Interviewer: Which surface does this 87-residue minibinder cover on its target, a PadR family transcriptional regulator from Cyanophyceae?

The target sequence is MFNETASSVNKVEHSSHFASPEEVTTTRKDEKKLKAHQEQVSHRQFAKKDASYEDITISKLEEEILNLLAGKELYGLQIIEAFAESSSGKRTIGVGSLYPTLNRLEEKGLVNSWMKDRPADERGGARRKYFRITQLGLMVMTEAEKFRRKLYEWRPAT

The starting binder is DLDDIFDEAEEYLYEQFLGDEDADINYLMDNIADVRDFFDDYIEEHIHDPRERRREYRRIRRRIRRFRRRLYRFYRRRRRRRRRRRR

Structure prediction before any mutation:
């Protein structure tokens, strides 16, 4: 058996989260400091780990898909629906172009895919391929956004 | 509407294959499998009558099988011509 019925990943991590004594003390200045420190550490890890990400180029559609996948795990139909809904129907991605694009993103290491763990005993039937952004994908996407903003803000010297 | 979506996918994948003589047939077959899975999701979410669902699942698989066969025939023919020309 094996938990194929449930999401295969279960984060029942320790109840370290439960290291109860500390939560009593604060929600103040210390909490803000901790968040800022965590954000800075995360940023450094990304930069150090993905030193080669500067050579990775992506198309505009690839960047948009990475943006959509940030913080989400989606399957193909949802991605198409998200583009249509976010553009009031003006942007439609064909299913024939979507999957080659997702596969190119996966080949670049910018997204991962997996099949739903739920067993299809005949009862289920449908299996779903989900996509999520990787750490490398997040950095590549973020650099593209920053570059666009730098271009928008750039002005000639006075 | 399913047919229109499938027609679009067929056109796209076929044109990609035509435009690249060195196209990897296995990569193309993987994309076709993704398209099939997309239609399974679409049918499950938009067709609620079980009998109709089952009919549409079968229909889509039949279309995919025909499309796959057409691609393989074209691939083999193109590959045979290239081998002859290399002499």

Designer: It covers a largely hydrophobic patch formed by target L77, I80, V95, Y99 and P100, bordered by E81, R128 and K129. The binder's second helix lies across it, while its first sits by target G94 to S97. All structures and binding changes here are computed, not measured.

Interviewer: Take A9Q/Y27W/N31Y/Y42V. Binder Y27 and N31 contact target N103, N31 also meets P100, and A9 and Y42 only graze the target. Is this an upgrade?

Designer: No, it's a large predicted downgrade, with no reliable pose. Bigger rings at 27 and 31 may crowd the interface, but no single replacement can be blamed.

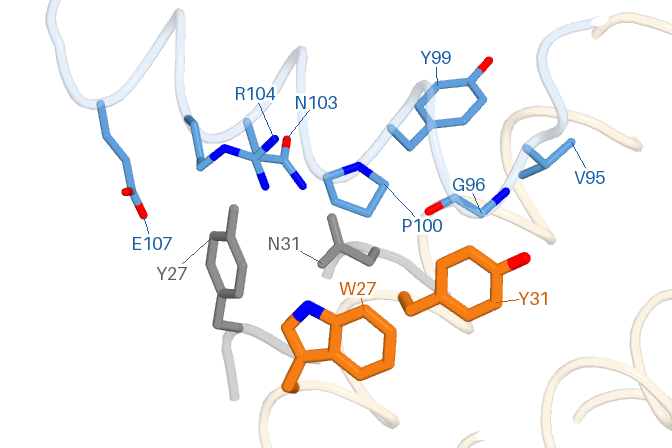
N31Y and Y27W near target P100 and N103, with old side chains gray, new ones orange and target residues blue. Throughout, dashed lines are the polar contacts of just the one model drawn; a bond that most other predictions lack is treated as absent in the text.

Interviewer: Binder D34 rests on target Y99 and forms a salt bridge with K129. Would I regret ordering D34S?

Designer: Not really; predicted binding is about unchanged. Serine still touches Y99 but loses the salt bridge, which suggests that charge pair contributes little. The working design keeps D34.

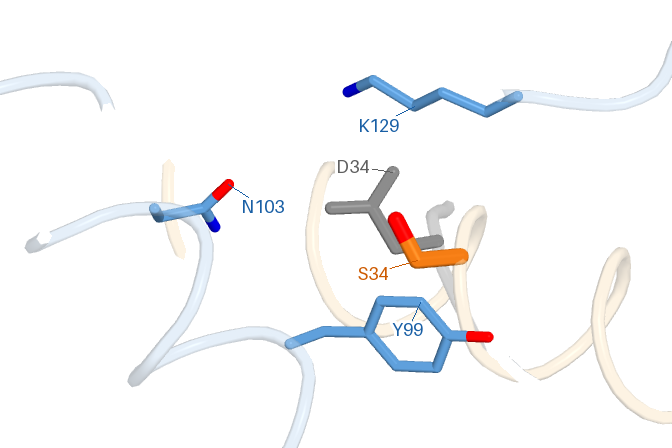
D34S with target Y99, N103 and K129.

Interviewer: Binder Y12 lies against target G96 and S97, and H46 brushes L77 and E81. After Y12E/H46Y, how well does it bind?

Designer: Probably far less well. The model finds no convincing pose, so there are no new contacts to explain the loss or separate the replacements.

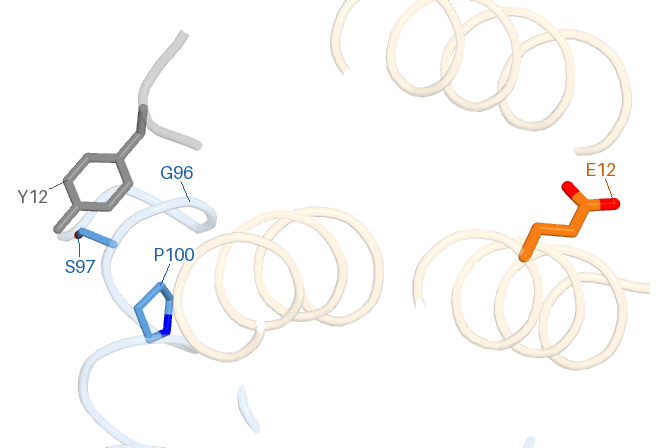
Y12E laid onto the earlier pose, by target G96, S97 and P100.

Interviewer: What does I5N/A9L/V35P/F38V do? Binder I5 touches target V95, A9 and V35 skim it, and F38 nestles among G76, L77, I80, V95 and Y99.

Designer: It sharply weakens predicted binding, leaving the pose uncertain. Valine could underfill the site around F38, and proline could disrupt the second helix, though neither is tested alone.

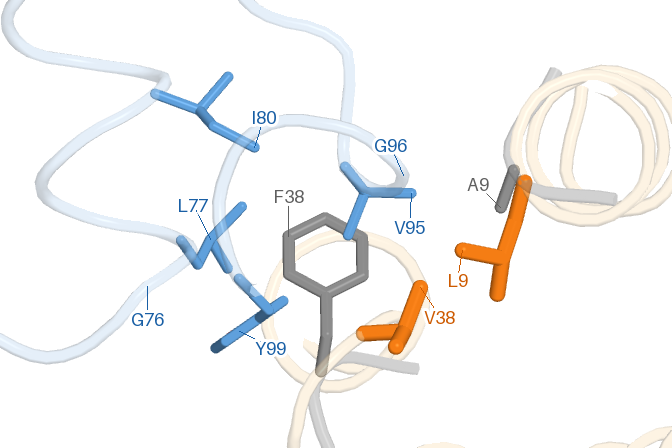
F38V and A9L laid onto the earlier pose, near target L77, I80, V95 and Y99.

Interviewer: Binder E8 touches target G94 and hydrogen-bonds to the V95 and G96 backbone. A9 sits nearby, Y27 meets N103, and D37 has no steady partner. Is E8N/A9H/Y27T/D37V a poorer binder?

Designer: Yes, far poorer in the prediction, again without a dependable pose. Shortening E8 might sacrifice its backbone bonds, but the other replacements could matter as much.

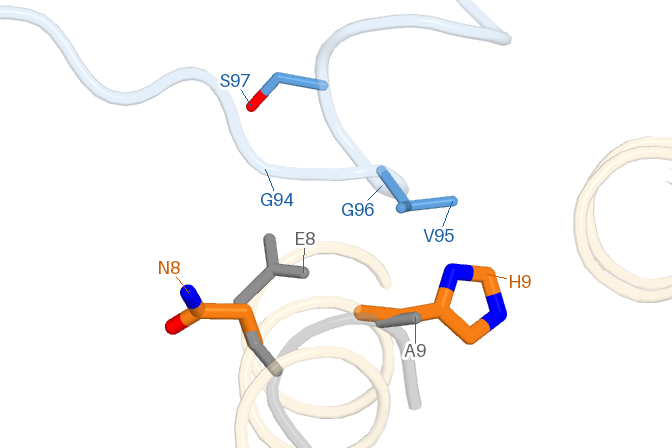
E8N and A9H beside target G94 to S97.

Interviewer: Does E8Q alone, changing that same backbone-binding glutamate, strengthen binding?

Designer: No, predicted binding gets weaker. The pose shifts, and Q8 makes no lasting contact. A carboxylate is a good acceptor for backbone NH groups, and the neutral amide apparently can't stand in here. The starting sequence remains the working design.

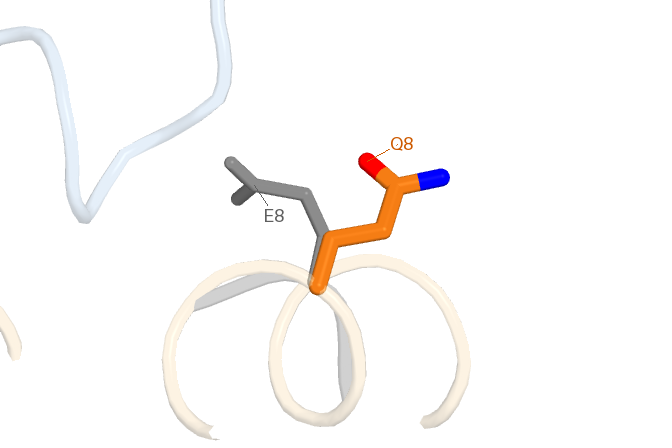
E8Q, with the old binder laid onto the new pose and no target residue near enough to draw.

Interviewer: Is E8Q/Y12E an upgrade? It replaces both that glutamate and the tyrosine lying on target G96 and S97.

Designer: Yes, it's a predicted upgrade and becomes the working design. In a shifted pose, Q8 only grazes target G94, while E12 touches G94 and G96 and hydrogen-bonds to the G96 and S97 backbone. Binder L13 also gains contact with G96 and P100.

Since E8Q alone scores worse, Y12E makes the difference in this background. The backbone-binding role seems to move one helical turn along. The earlier Y12E variant may have suffered from H46Y or from having glutamates at both 8 and 12.

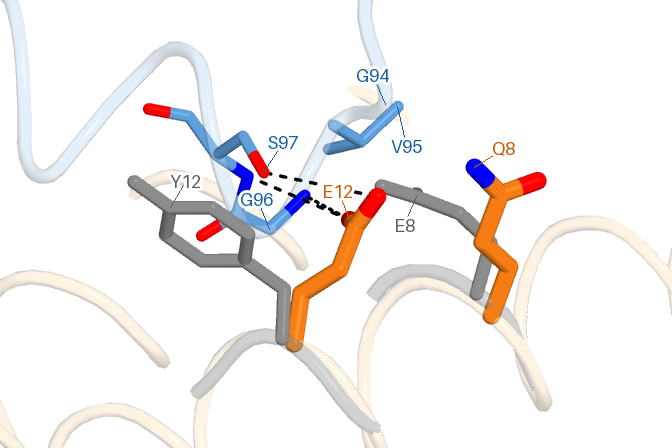
Y12E and E8Q by target G94 to S97, with the old binder laid onto the new pose.

Interviewer: Binder N31 touches target P100 and hydrogen-bonds to N103. Would I regret ordering N31I?

Designer: No, it improves predicted binding, so it's carried forward. The pose adjusts, and isoleucine packs against target Y99, P100 and N103. A compact hydrophobic side chain probably gains more from those tyrosine and proline rings than the hydrogen bond provided.

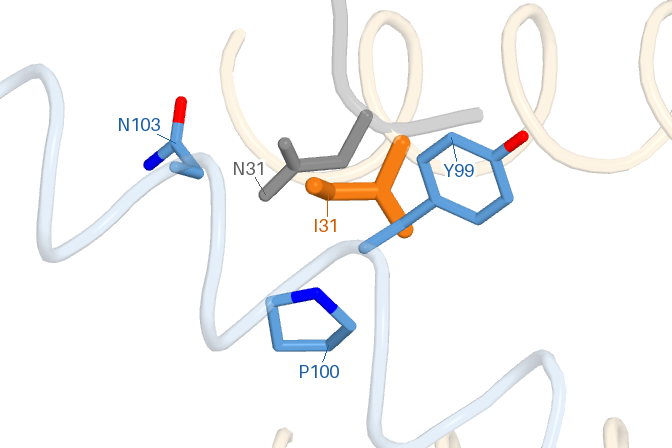
N31I with target Y99, P100 and N103.

Interviewer: Binder F38 sits in the hydrophobic patch, and D40 just reaches target R118. After F38I/D40N, how well does it bind?

Designer: Probably less well. I38 keeps target I80, V95 and Y99 but loses G76 and L77, and N40 has no stable contact. As the pose moves, binder A9 and D41 gain packing, while E12, L13 and I31 each lose some contact. Isoleucine may be too small, although D40N could contribute.

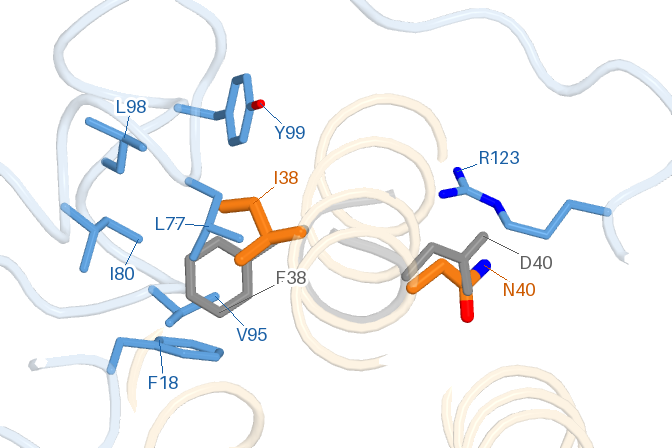
F38I and D40N with target L77, I80, V95 and Y99, the old binder laid onto the new pose.

Interviewer: In the working design, binder I5 only brushes target V95. What does I5L do?

Designer: Nothing notable; predicted binding holds steady. The pose shifts and leucine makes no consistent contact, so this position seems peripheral. I5 stays.

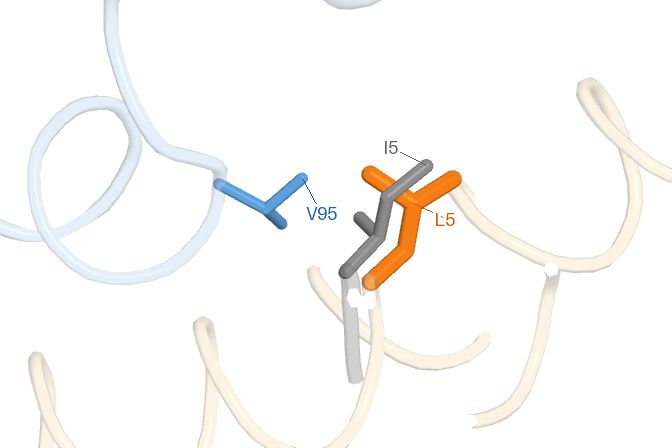
I5L near target V95.

Interviewer: Binder E12 hydrogen-bonds to target G96 and S97, while R69, in the third helix, has no regular partner. Is E12P/R69E a poorer binder?

Designer: Yes, it's predicted to be much poorer. Neither new residue holds a contact, and in the altered pose binder Q16 leaves target P100, though A9 gains V95. Proline can't make glutamate's side-chain bonds and may bend the first helix. That is the likelier cause, but R69E isn't excluded.

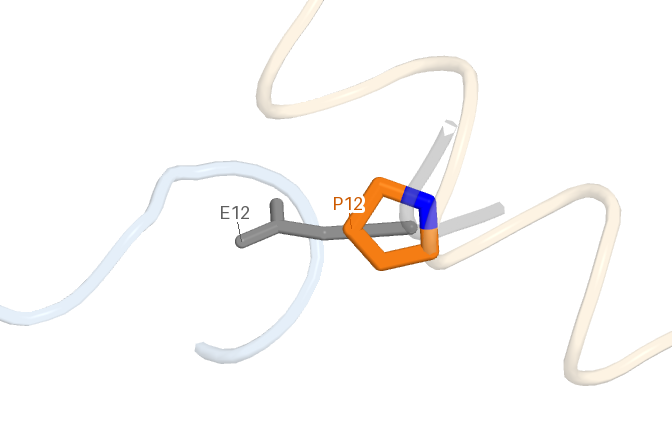
E12P, with the old binder laid onto the new pose and no target residue within drawing range.

Interviewer: Binder D34 contacts target Y99 and K129. D41 lies against Y75 and forms salt bridges with R118 and R128. Does D34E/D41L strengthen binding?

Designer: No, predicted binding gets far weaker, with no trustworthy pose. Leucine can't pair with arginines, so I suspect D41L, especially as position 34 tolerated serine earlier. A longer glutamate there could still cause trouble of its own.

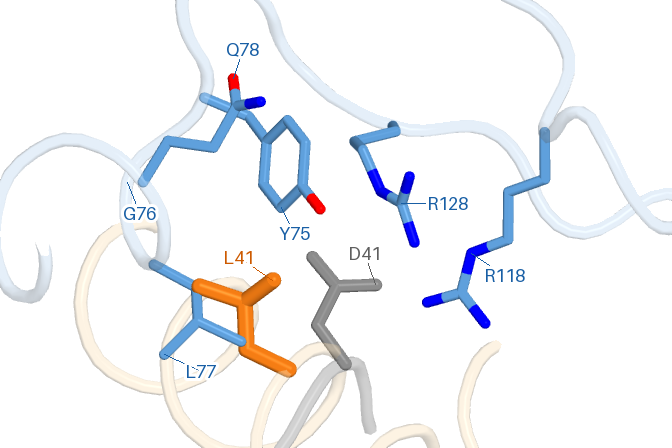
D41L laid onto the earlier pose, near target Y75, R118 and R128.

Interviewer: Is F38Y an upgrade? The phenylalanine touches target G76, L77, I80, V95 and Y99.

Designer: No, it's a sideways move in the prediction, so F38 stays. Tyrosine keeps all those neighbors, though the pose shifts and binder Y57 leaves target R123. The site seems to suit an aromatic ring, with no evident gain from a hydroxyl.

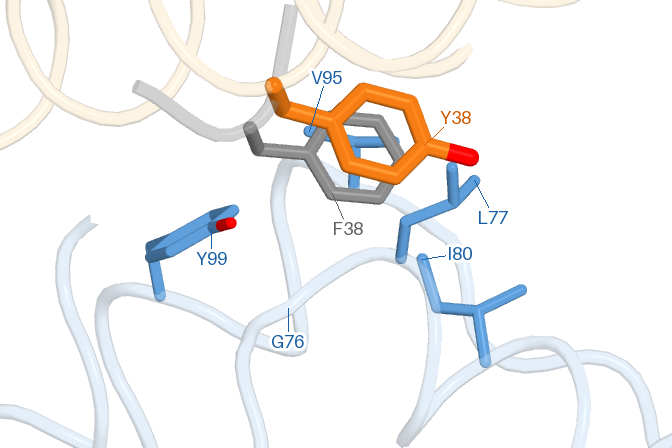
F38Y among target G76, L77, I80, V95 and Y99.

Interviewer: Would I regret ordering E12Q/Y57E? Binder E12 bonds to target G96 and S97, and Y57 rests on R123.

Designer: Not really; predicted binding is about the same, and the working design stands. Q12 keeps the backbone bonds but loses the one to the S97 side chain. E57 scarcely reaches R123, and binder I31 slips off N103. At 12, accepting hydrogen bonds may matter more than carrying a charge.

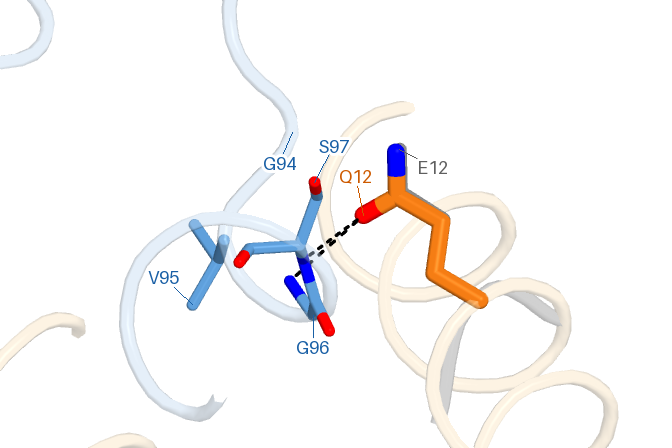
E12Q by target G94 to S97, with the old binder laid onto the new pose.

Interviewer: Consider A9T/D37N/E45K/R77I. Binder A9 grazes target V95 and G96, D37 grazes M115, and binder R77 has no steady contact. E45 hydrogen-bonds to target Y75 and touches L77, close to E81. How well does this variant bind?

Designer: Probably better than before, and it becomes the working design. T9 packs against target V95, N37 hydrogen-bonds to the R127 backbone, and K45 keeps L77 while forming a salt bridge with E81. Binder I77 remains out of contact. With the shifted pose, binder Q16 gains a bond to the G96 backbone, and E12 loses its bond to the S97 side chain.

Turning repulsion from E81 into attraction is a plausible explanation, but no replacement here is isolated.

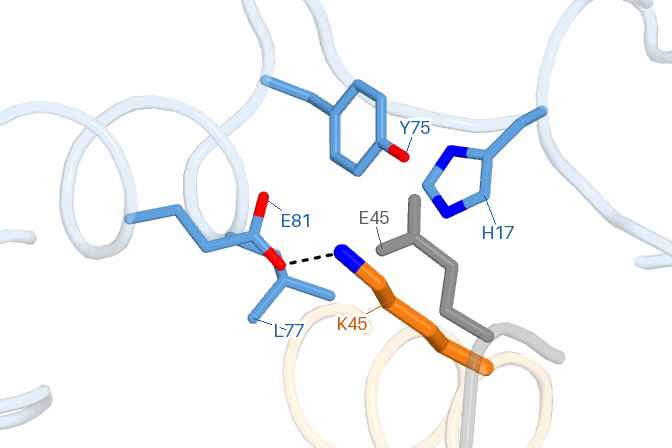
E45K with target Y75, L77 and E81.

Interviewer: What does I5L do in this background, where binder I5 still skims target V95?

Designer: Again, predicted binding holds steady. Leucine touches V95 just as lightly, and binder Q16 loses its G96 bond as the pose moves. The replacement isn't kept.

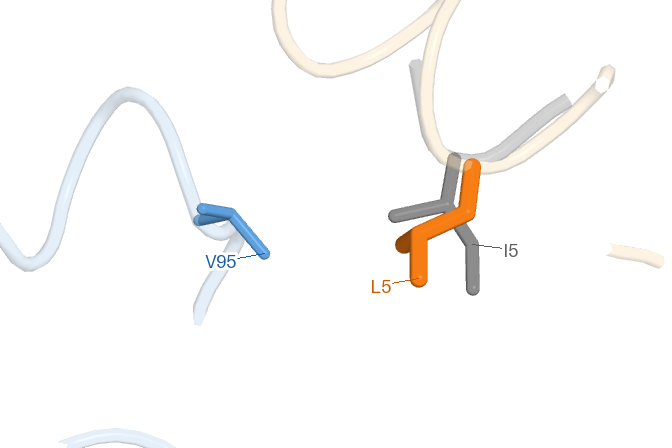
I5L near target V95, with the old binder laid onto the new pose.

Interviewer: Which design comes out best overall?

Designer: The one carrying E8Q/A9T/Y12E/N31I/D37N/E45K/R77I. It is predicted to bind far better than the start, with a confidently modelled interface.

Its sequence is DLDDIFDQTEEELYEQFLGDEDADINYLMDIIADVRNFFDDYIEKHIHDPRERRREYRRIRRRIRRFRRRLYRFYRIRRRRRRRRRR

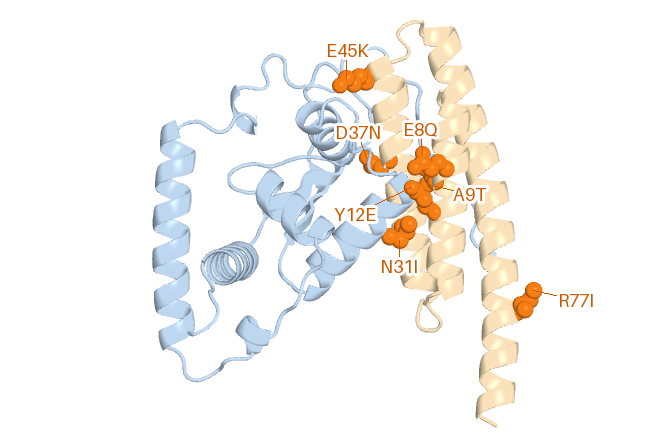
The final complex, with the target pale blue, the binder pale orange and side chains that differ from the start as orange spheres.

Interviewer: So what does this target want from a binder?

Designer: The predictions favor an aromatic ring at binder 38, phenylalanine or tyrosine, against target L77, I80, V95 and Y99. They favor isoleucine at 31 over Y99 and P100. With glutamine at 8, they favor a hydrogen-bond acceptor at 12, glutamate or glutamine, for the G96 and S97 backbone.

Around that core, the best model matches charges: binder D41 and E44 face target R118 and R128, and K45 faces E81. Binder T9 on V95 and N37 by the R127 backbone add contacts, though their individual worth is unknown. Positions 5 and 34 tolerate leucine and serine, respectively.

The predictions argue against removing the glutamate at 8 without supplying an acceptor at 12. On evidence from combined replacements only, they also discourage prolines in the contacting helices, smaller side chains at 38 and a hydrophobic residue at 41.